# Shaping a minibinder against a DUF3788 protein

The target was a DUF3788 domain-containing protein from Bacteroidota, or possibly one domain of it: MDDISVFTDKTIIPDEETLSSGIGDTYPLWNDIKSYVYEHYPKATEEWKYPGAKYGWSFRVKDKKRVIIYLLPRENYFLAAMVFSPKATEMVLESPITDIIKDELRAARPYAEGRGIRIPVKNQKDVKDIKLLIDIKLAH

The starting design was a 67-residue minibinder: MINPKLFTDEDLRKLFEAYGDDRDGLIDAQVYFSGQIPENELTEEEKKILDRVYKIFKKKLKERFGQ

Here is the predicted structure of the unmutated complex.
């Protein structure tokens, strides 16, 4: 199965009920992550975007300069995605984050703007590392 | 998975329309490709497609917002 949003209808921007129904029991985790960003950067804004039928709807929380974090809805879970500058990448690799995430970051294609990673969020233990990644992202 | 057939000329046009009005378009393309296939597992053809996508977005962002 190719990687696609659970929300595929370009005419319907997901609302909270639609999101909760689509990502299921992980909905509180989505809100926990989103709230964490706003607690540490209250000026953040959020939006849904639909880049095309092959991707479906994706969600982002951003500041004026950049997207802080992407939340990509899937069936009964979601992906948290972030792009890290070369310096922020070094900080992630030196942090106490799980080796699985570090290995994904090391393997990612390097662009001039940085490296991206996408982390499945399926239960509460996944959220701790994402919050540490947000701390690193906001420090740069 | 990254597949060269996923990025027809029409797909690139749609992606530009959705994301190409600021820097978000370039970064969003990175999000959709990053973490799907490790860099060392990409074929040379897949690398060329990703390089083309990157160059097109970067050029378009410079032309429209530059700069």
């Amino acid at each position: 199965m190719d990687d696609i949003s659970v929300f595929t209808d370009k005419t319907i921007i997901p609302d909270e009920e639609t999101l909760s129904s689509g990502i299921g029991d992980t909905y509180p985790l989505w809100n926990d992550i989103k709230s964490y960003v706003y607690e540490h950067y209250p000026k953040a804004t959020e939006e849904w975007k639909y880049p095309g039928a092959k991707y479906g709807w994706s969600f982002r929380v951003k500041d004026k300069k950049r997207v802080i974090i992407y939340l990509l809805p899937r069936e009964n879970y979601f992906l948290a995605a972030m792009v890290f500058s070369p310096k922020a990448t070094e900080m992630v690799l030196e942090s106490p984050i799980t080796d699985i995430i570090k290995d994904e970051l090391r393997a990612a294609r390097p662009y001039a703007e940085g490296r991206g990673i996408r982390i499945p969020v399926k239960n509460q233990k996944d959220v701790k590392d994402i919050k540490l990644l947000i701390d690193i992202k906001l420090a740069h | 998975m990254i597949n060269p057939k996923l990025f027809t000329d029409e797909d690139l046009r749609k992606l530009f329309e959705a994301y190409g009005d600021d820097r978000d378009g370039l970064i969003d393309a990175q999000v959709y490709f990053s973490g799907q296939i490790p860099e060392n597992e990409l074929t040379e053809e897949e690398k060329k497609i990703l390089d083309r996508v990157y160059k097109i977005f970067k050029k378009k962002l410079k032309e429209r917002f530059g700069q």

The site combined target strands, bearing Arg60, Tyr70 and Val83, with loops around Tyr55 and Arg109. The binder laid helix 2 across the strands, helix 1 beside the Tyr55 loop and helix 3 along the Arg109 loop. All structures and binding outcomes here were computed, not measured.

Each mutant was made from, and compared with, the best design so far, called the working design. Substitutions were discarded unless described as kept.

## The target's Lys49–Tyr55 stretch and neighboring strands

With Y19L, the binder's predicted hold on the target loosened greatly. Tyr19, in helix 1, had rested against target Lys49 and Pro51. Leucine may have been a poor replacement for its broad ring, although the mutant could not be placed reliably.

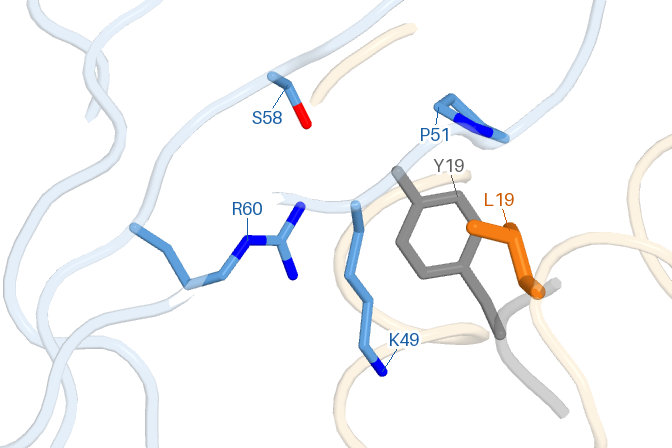
Y19L near target Lys49, Pro51 and Arg60, with the old side chain gray, the new one orange and target residues blue. Here and below, any dashes link polar atoms that lie close in one sampled model; some don't hold up in repeat predictions, and the text doesn't count them.

The Y19K+K47L mutant was expected to bind far less avidly than the working design. Lys19 would bring a positive charge near target Lys49, while helix 3 lost Lys47, which had only grazed target Arg109. No dependable complex emerged, and the two effects could not be separated.

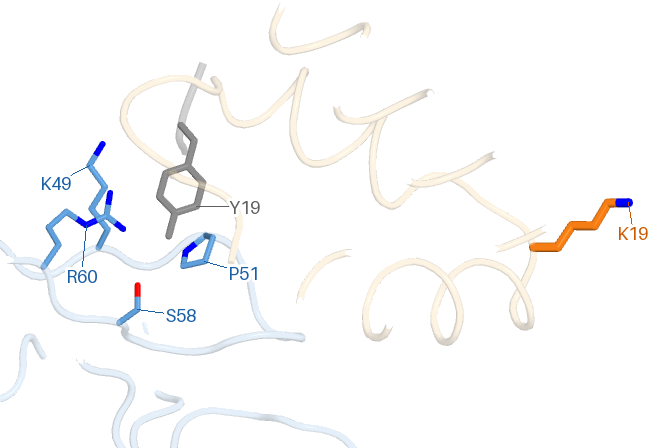
Y19K, overlaid on the earlier pose, near target Lys49, Pro51 and Arg60.

Relative to the working design, D28Q+L50F seemed to leave modelled complex formation about unchanged. In helix 2, Gln28 still lay against target Tyr70 but lacked Asp28's hydrogen bond to it and salt bridge to target Arg60. In helix 3, Phe50 met target Arg109 as leucine had. The binder shifted, and new contacts, including a backbone hydrogen bond from its Ala18 to Arg60, may have offset the losses.

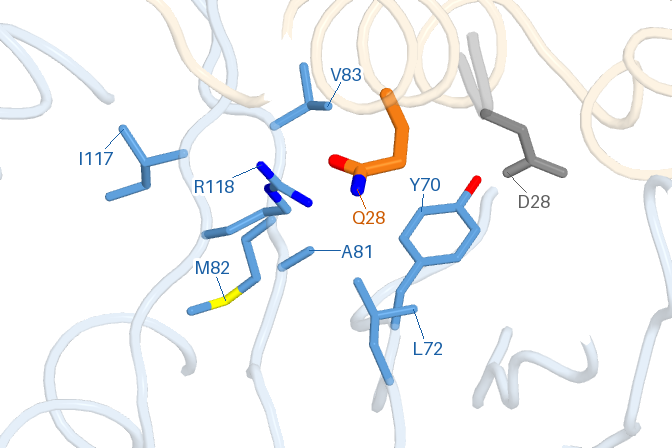
D28Q near target Tyr70, Val83 and Arg118.

Once F7I was introduced, predicted binding became weaker. Phe7, in the binder's opening loop, had leaned on target Tyr55. Branched isoleucine probably could not reproduce that aromatic contact, though the mutant's placement was uncertain.

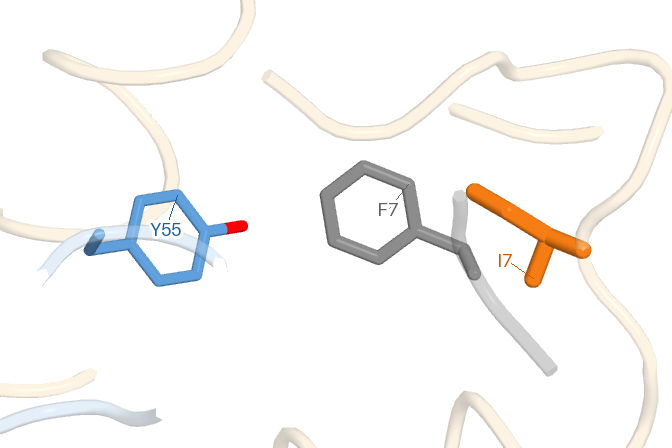
F7I beside target Tyr55.

## The target's Arg109 loop

With R23F+L50A, the computed hold loosened sharply, leaving no trustworthy pose. Arg23 in helix 2 had brushed target Glu113, and Leu50 had pressed against target Arg109. Lost charge attraction, lost packing or both could have been responsible.

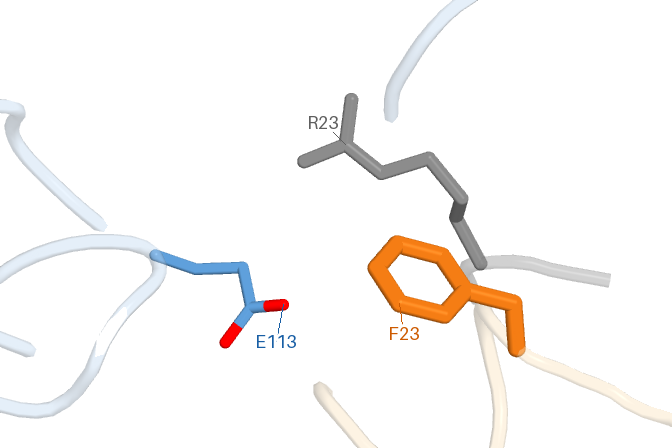
R23F beside target Glu113.

The E39K+D51Y mutant was predicted to bind much less avidly. The binder's loop residue Glu39 and helix 3 residue Asp51 had both formed salt bridges with target Arg109. Removing both acids and adding a lysine plausibly turned attraction into repulsion, though the new geometry was unresolved.

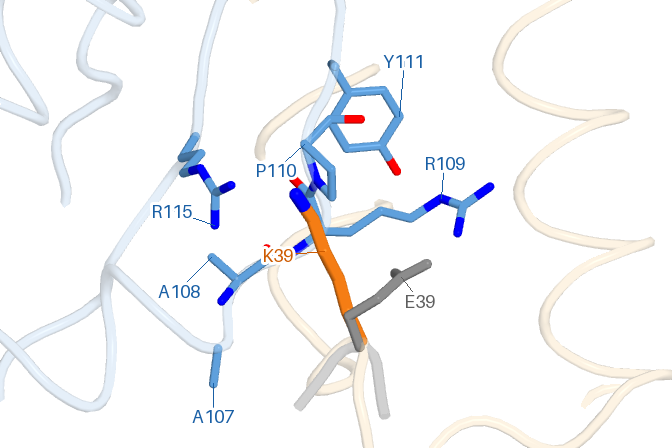
E39K, overlaid on the earlier pose, near target Ala107 and Arg109.

Relative to the working design, E39S appeared to disfavor complex formation in the model. Glu39 had paired its backbone with that of target Ala107 while its side chain reached Arg109. Serine could in principle keep the backbone bond but not the salt bridge; no reliable structure settled this.

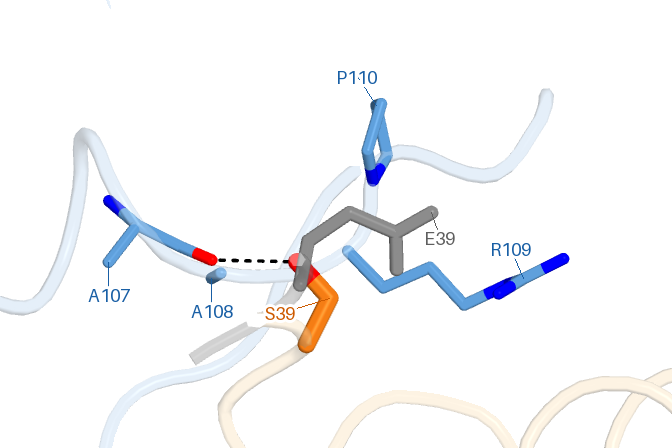
E39S near target Ala107 and Arg109.

Once E39L was introduced, the design became a far weaker predicted binder, with no settled pose. Leucine offered bulk but no charge for target Arg109. Every replacement of Glu39 thus pointed toward a need for its carboxylate.

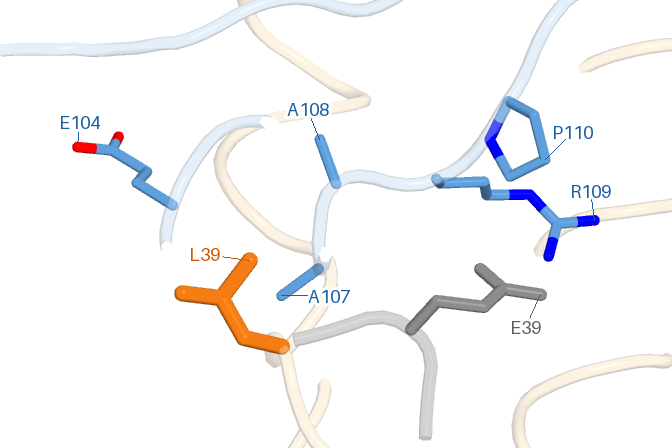
E39L, overlaid on the earlier pose, near target Ala107 and Arg109.

With R23Y, the modelled grip slackened greatly, and the binder could not be positioned with confidence. Arg23's marginal contact with target Glu113 did not explain so large a loss.

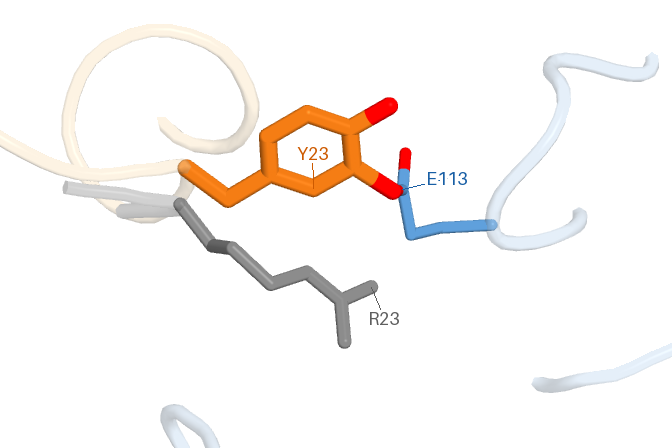
R23Y beside target Glu113.

## Target Tyr55 and the charged rim

The F7I+Y32M mutant was expected to bind far less avidly, and its pose was undefined. Binder Phe7 and Tyr32 had both touched target Tyr55, and Tyr32, in helix 2, had hydrogen-bonded to target Ser58. Since F7I alone had cost less, methionine probably added to the damage.

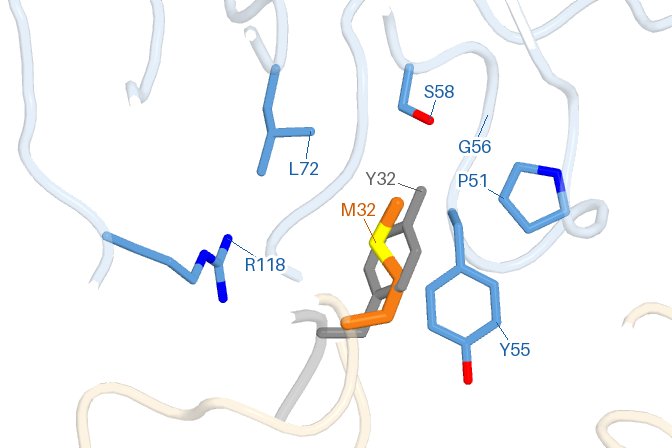
Y32M near target Tyr55, Ser58 and Leu72.

Relative to the working design, F33Y was predicted to favor complex formation strongly. Phe33, in helix 2, had made no consistent contact, whereas Tyr33 settled against target Pro51 and Tyr55. Binder Pro4 also gained a backbone hydrogen bond to target Lys54, while Ala18 and Tyr19 released Pro51. The added hydroxyl may have helped seat the ring in these partly polar surroundings. F33Y was kept.

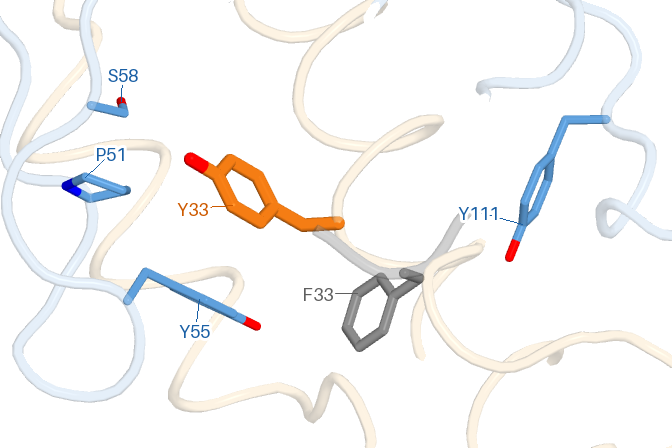
F33Y near target Pro51, Tyr55 and Ser58.

Once K5D was introduced, computed binding became much weaker. Lys5, in the opening loop, had formed a salt bridge with target Asp3. Asp5 merely skimmed target Lys54, and binder Pro4 lost its backbone bond. Reversing the charge likely unsettled this loop.

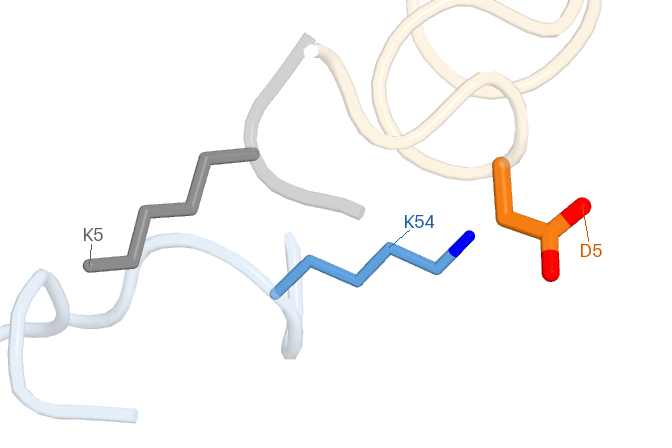
K5D beside target Lys54, with the old binder overlaid on the new pose.

With D22Y, the predicted hold loosened severely, and no credible pose remained. Asp22, in the loop before helix 2, had bridged to target Arg60 and Lys62. Those attractions, unavailable to neutral tyrosine, apparently outweighed repulsion from nearby target Glu47.

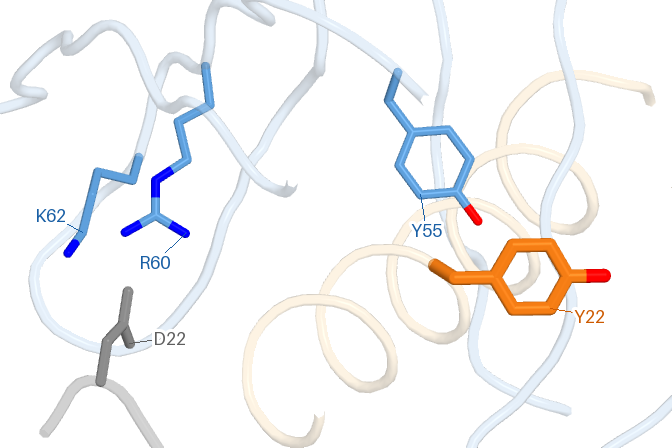
D22Y, overlaid on the earlier pose, near target Arg60 and Lys62.

## The central helix and the surfaces around it

The Y32L+Q36H mutant was expected to bind more avidly than the working design. Tyr32 had by then been lying against target Leu72, Ala81 and Arg118. Leu32 traded Leu72 for Tyr70 and Val83, perhaps fitting this nonpolar patch better. In the following loop, Gln36 had made only glancing contacts, whereas His36 rested on Arg118 and hydrogen-bonded to target Asp3. Binder Tyr33 also gained a hydrogen bond to target Ser58. Both substitutions were kept, though neither could be credited alone.

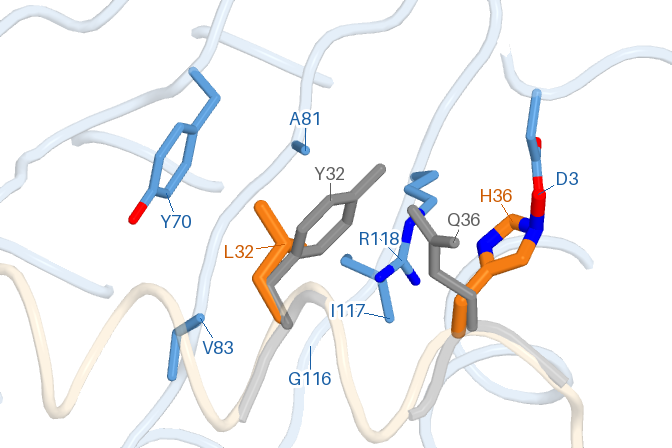
Y32L+Q36H near target Asp3, Tyr70, Val83 and Arg118.

Relative to the working design, L15Y+A29M seemed to disfavor the modelled complex. In helix 1, Tyr15 engaged target Pro51 more fully than leucine had. In helix 2, Met29 touched Pro51 and target Tyr70, where Ala29 had made a backbone hydrogen bond to Tyr70. The extra bulk may have displaced neighbors, since binder Ser34 and His36 lost their hydrogen bonds to target Tyr111 and Asp3.

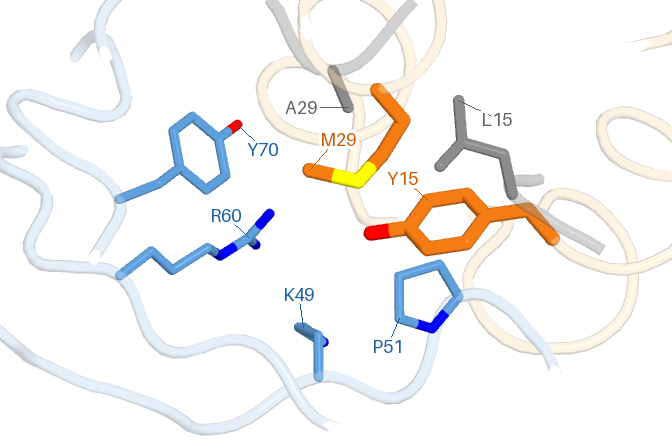
L15Y+A29M near target Pro51 and Tyr70.

Once L32Y+Y33F restored two starting residues, the design became a much weaker predicted binder. The pose moved, Tyr32 lacked leucine's contacts with target Tyr70 and Val83, and Phe33 kept target Tyr55 but lost Pro51 and Ser58. His36 was apparently insufficient to sustain the earlier gains.

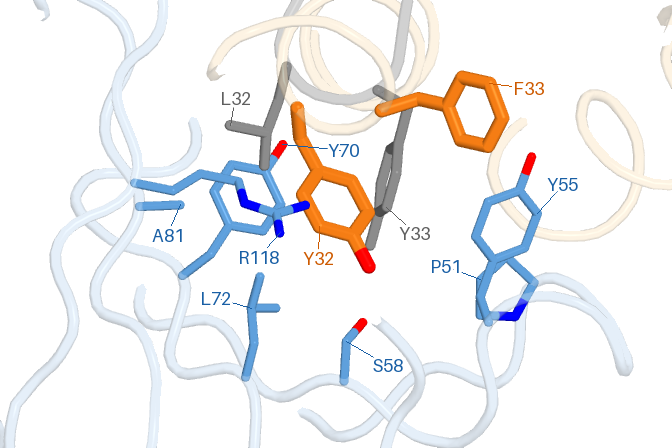
L32Y+Y33F near target Tyr55, Ser58, Tyr70 and Leu72.

With L32G+L50A, the computed hold loosened greatly. Gly32 scarcely reached the patch around target Val83 that leucine had covered, and Ala50 only grazed target Arg109. Both truncations removed packing, and glycine may also have destabilized helix 2.

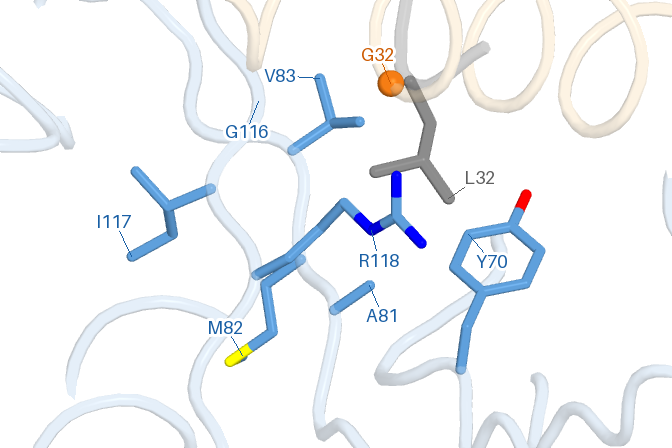
L32G near target Tyr70, Ala81 and Val83.

The Y33E mutant was predicted to bind far less avidly. Glu33 still touched target Tyr55 but lost the Pro51 contact and Ser58 hydrogen bond, and the binder shifted. Together with the phenylalanine result, this suggested that the position needed both ring and hydroxyl.

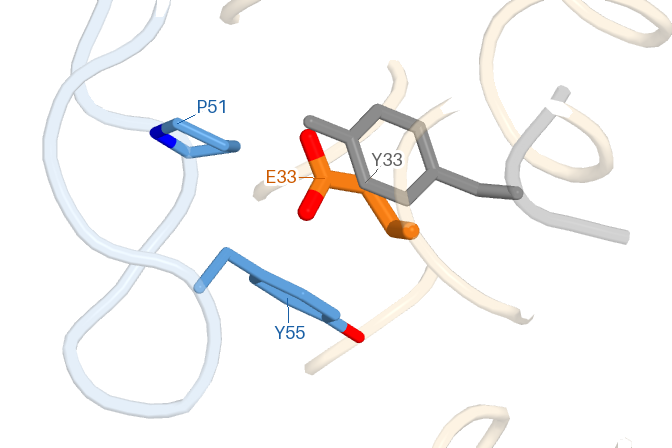
Y33E near target Pro51 and Tyr55, with the old binder overlaid on the new pose.

Relative to the working design, Q30F was computed to favor complex formation. Gln30, in helix 2, had hardly reached target Tyr111, whereas Phe30 nestled against it, probably benefiting from ring-to-ring packing. Binder Tyr19 regained target Pro51, and Gly25 gained a backbone hydrogen bond to target Arg60, although Asp22 lost its bridge to Arg60 and His36 its bond to target Asp3. Q30F was kept.

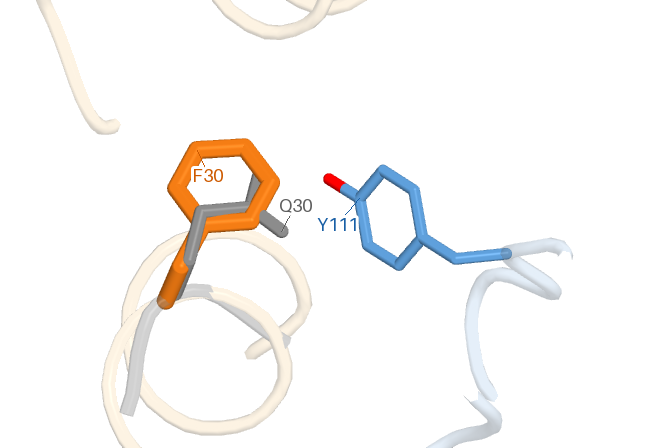
Q30F beside target Tyr111.

## The whole interface

The best design carried Q30F+Y32L+Y33+Q36H changes relative to the start, with Tyr33 coming from F33Y. Its interface was confidently modelled, and its predicted binding was far better than the starting design's: MINPKLFTDEDLRKLFEAYGDDRDGLIDAFVLYSGHIPENELTEEEKKILDRVYKIFKKKLKERFGQ

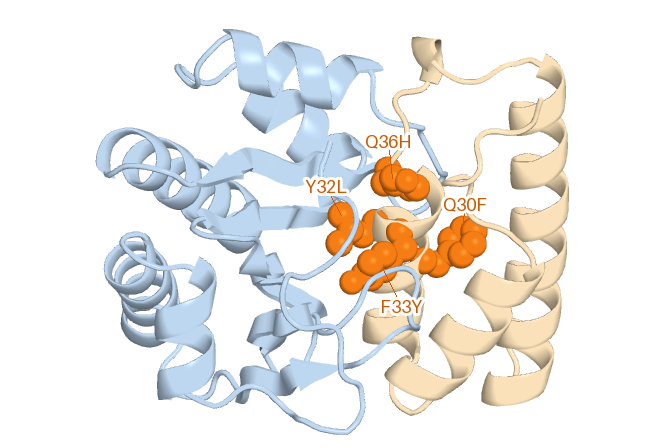
The final complex, with the target pale blue, the binder pale orange and side chains that differ from the start as orange spheres.

The predictions favored an interface carried by binder helix 2. That meant an aromatic ring at position 30 for target Tyr111, leucine at 32 for target Tyr70, Ala81 and Val83, and tyrosine at 33 for target Pro51, Tyr55 and Ser58. Histidine at 36 accompanied a gain, but its own contribution was never isolated.

Around this core, they favored aromatic residues at binder positions 7 and 19, a bulky nonpolar residue at 50, and complementary charges: Lys5 for target Asp3, Asp22 for target Lys62, and Glu39, probably with Asp51, for target Arg109. They argued against removing or reversing those charges, replacing Arg23 with an aromatic residue, enlarging positions 15 and 29 together, or shrinking 32 and 50 together.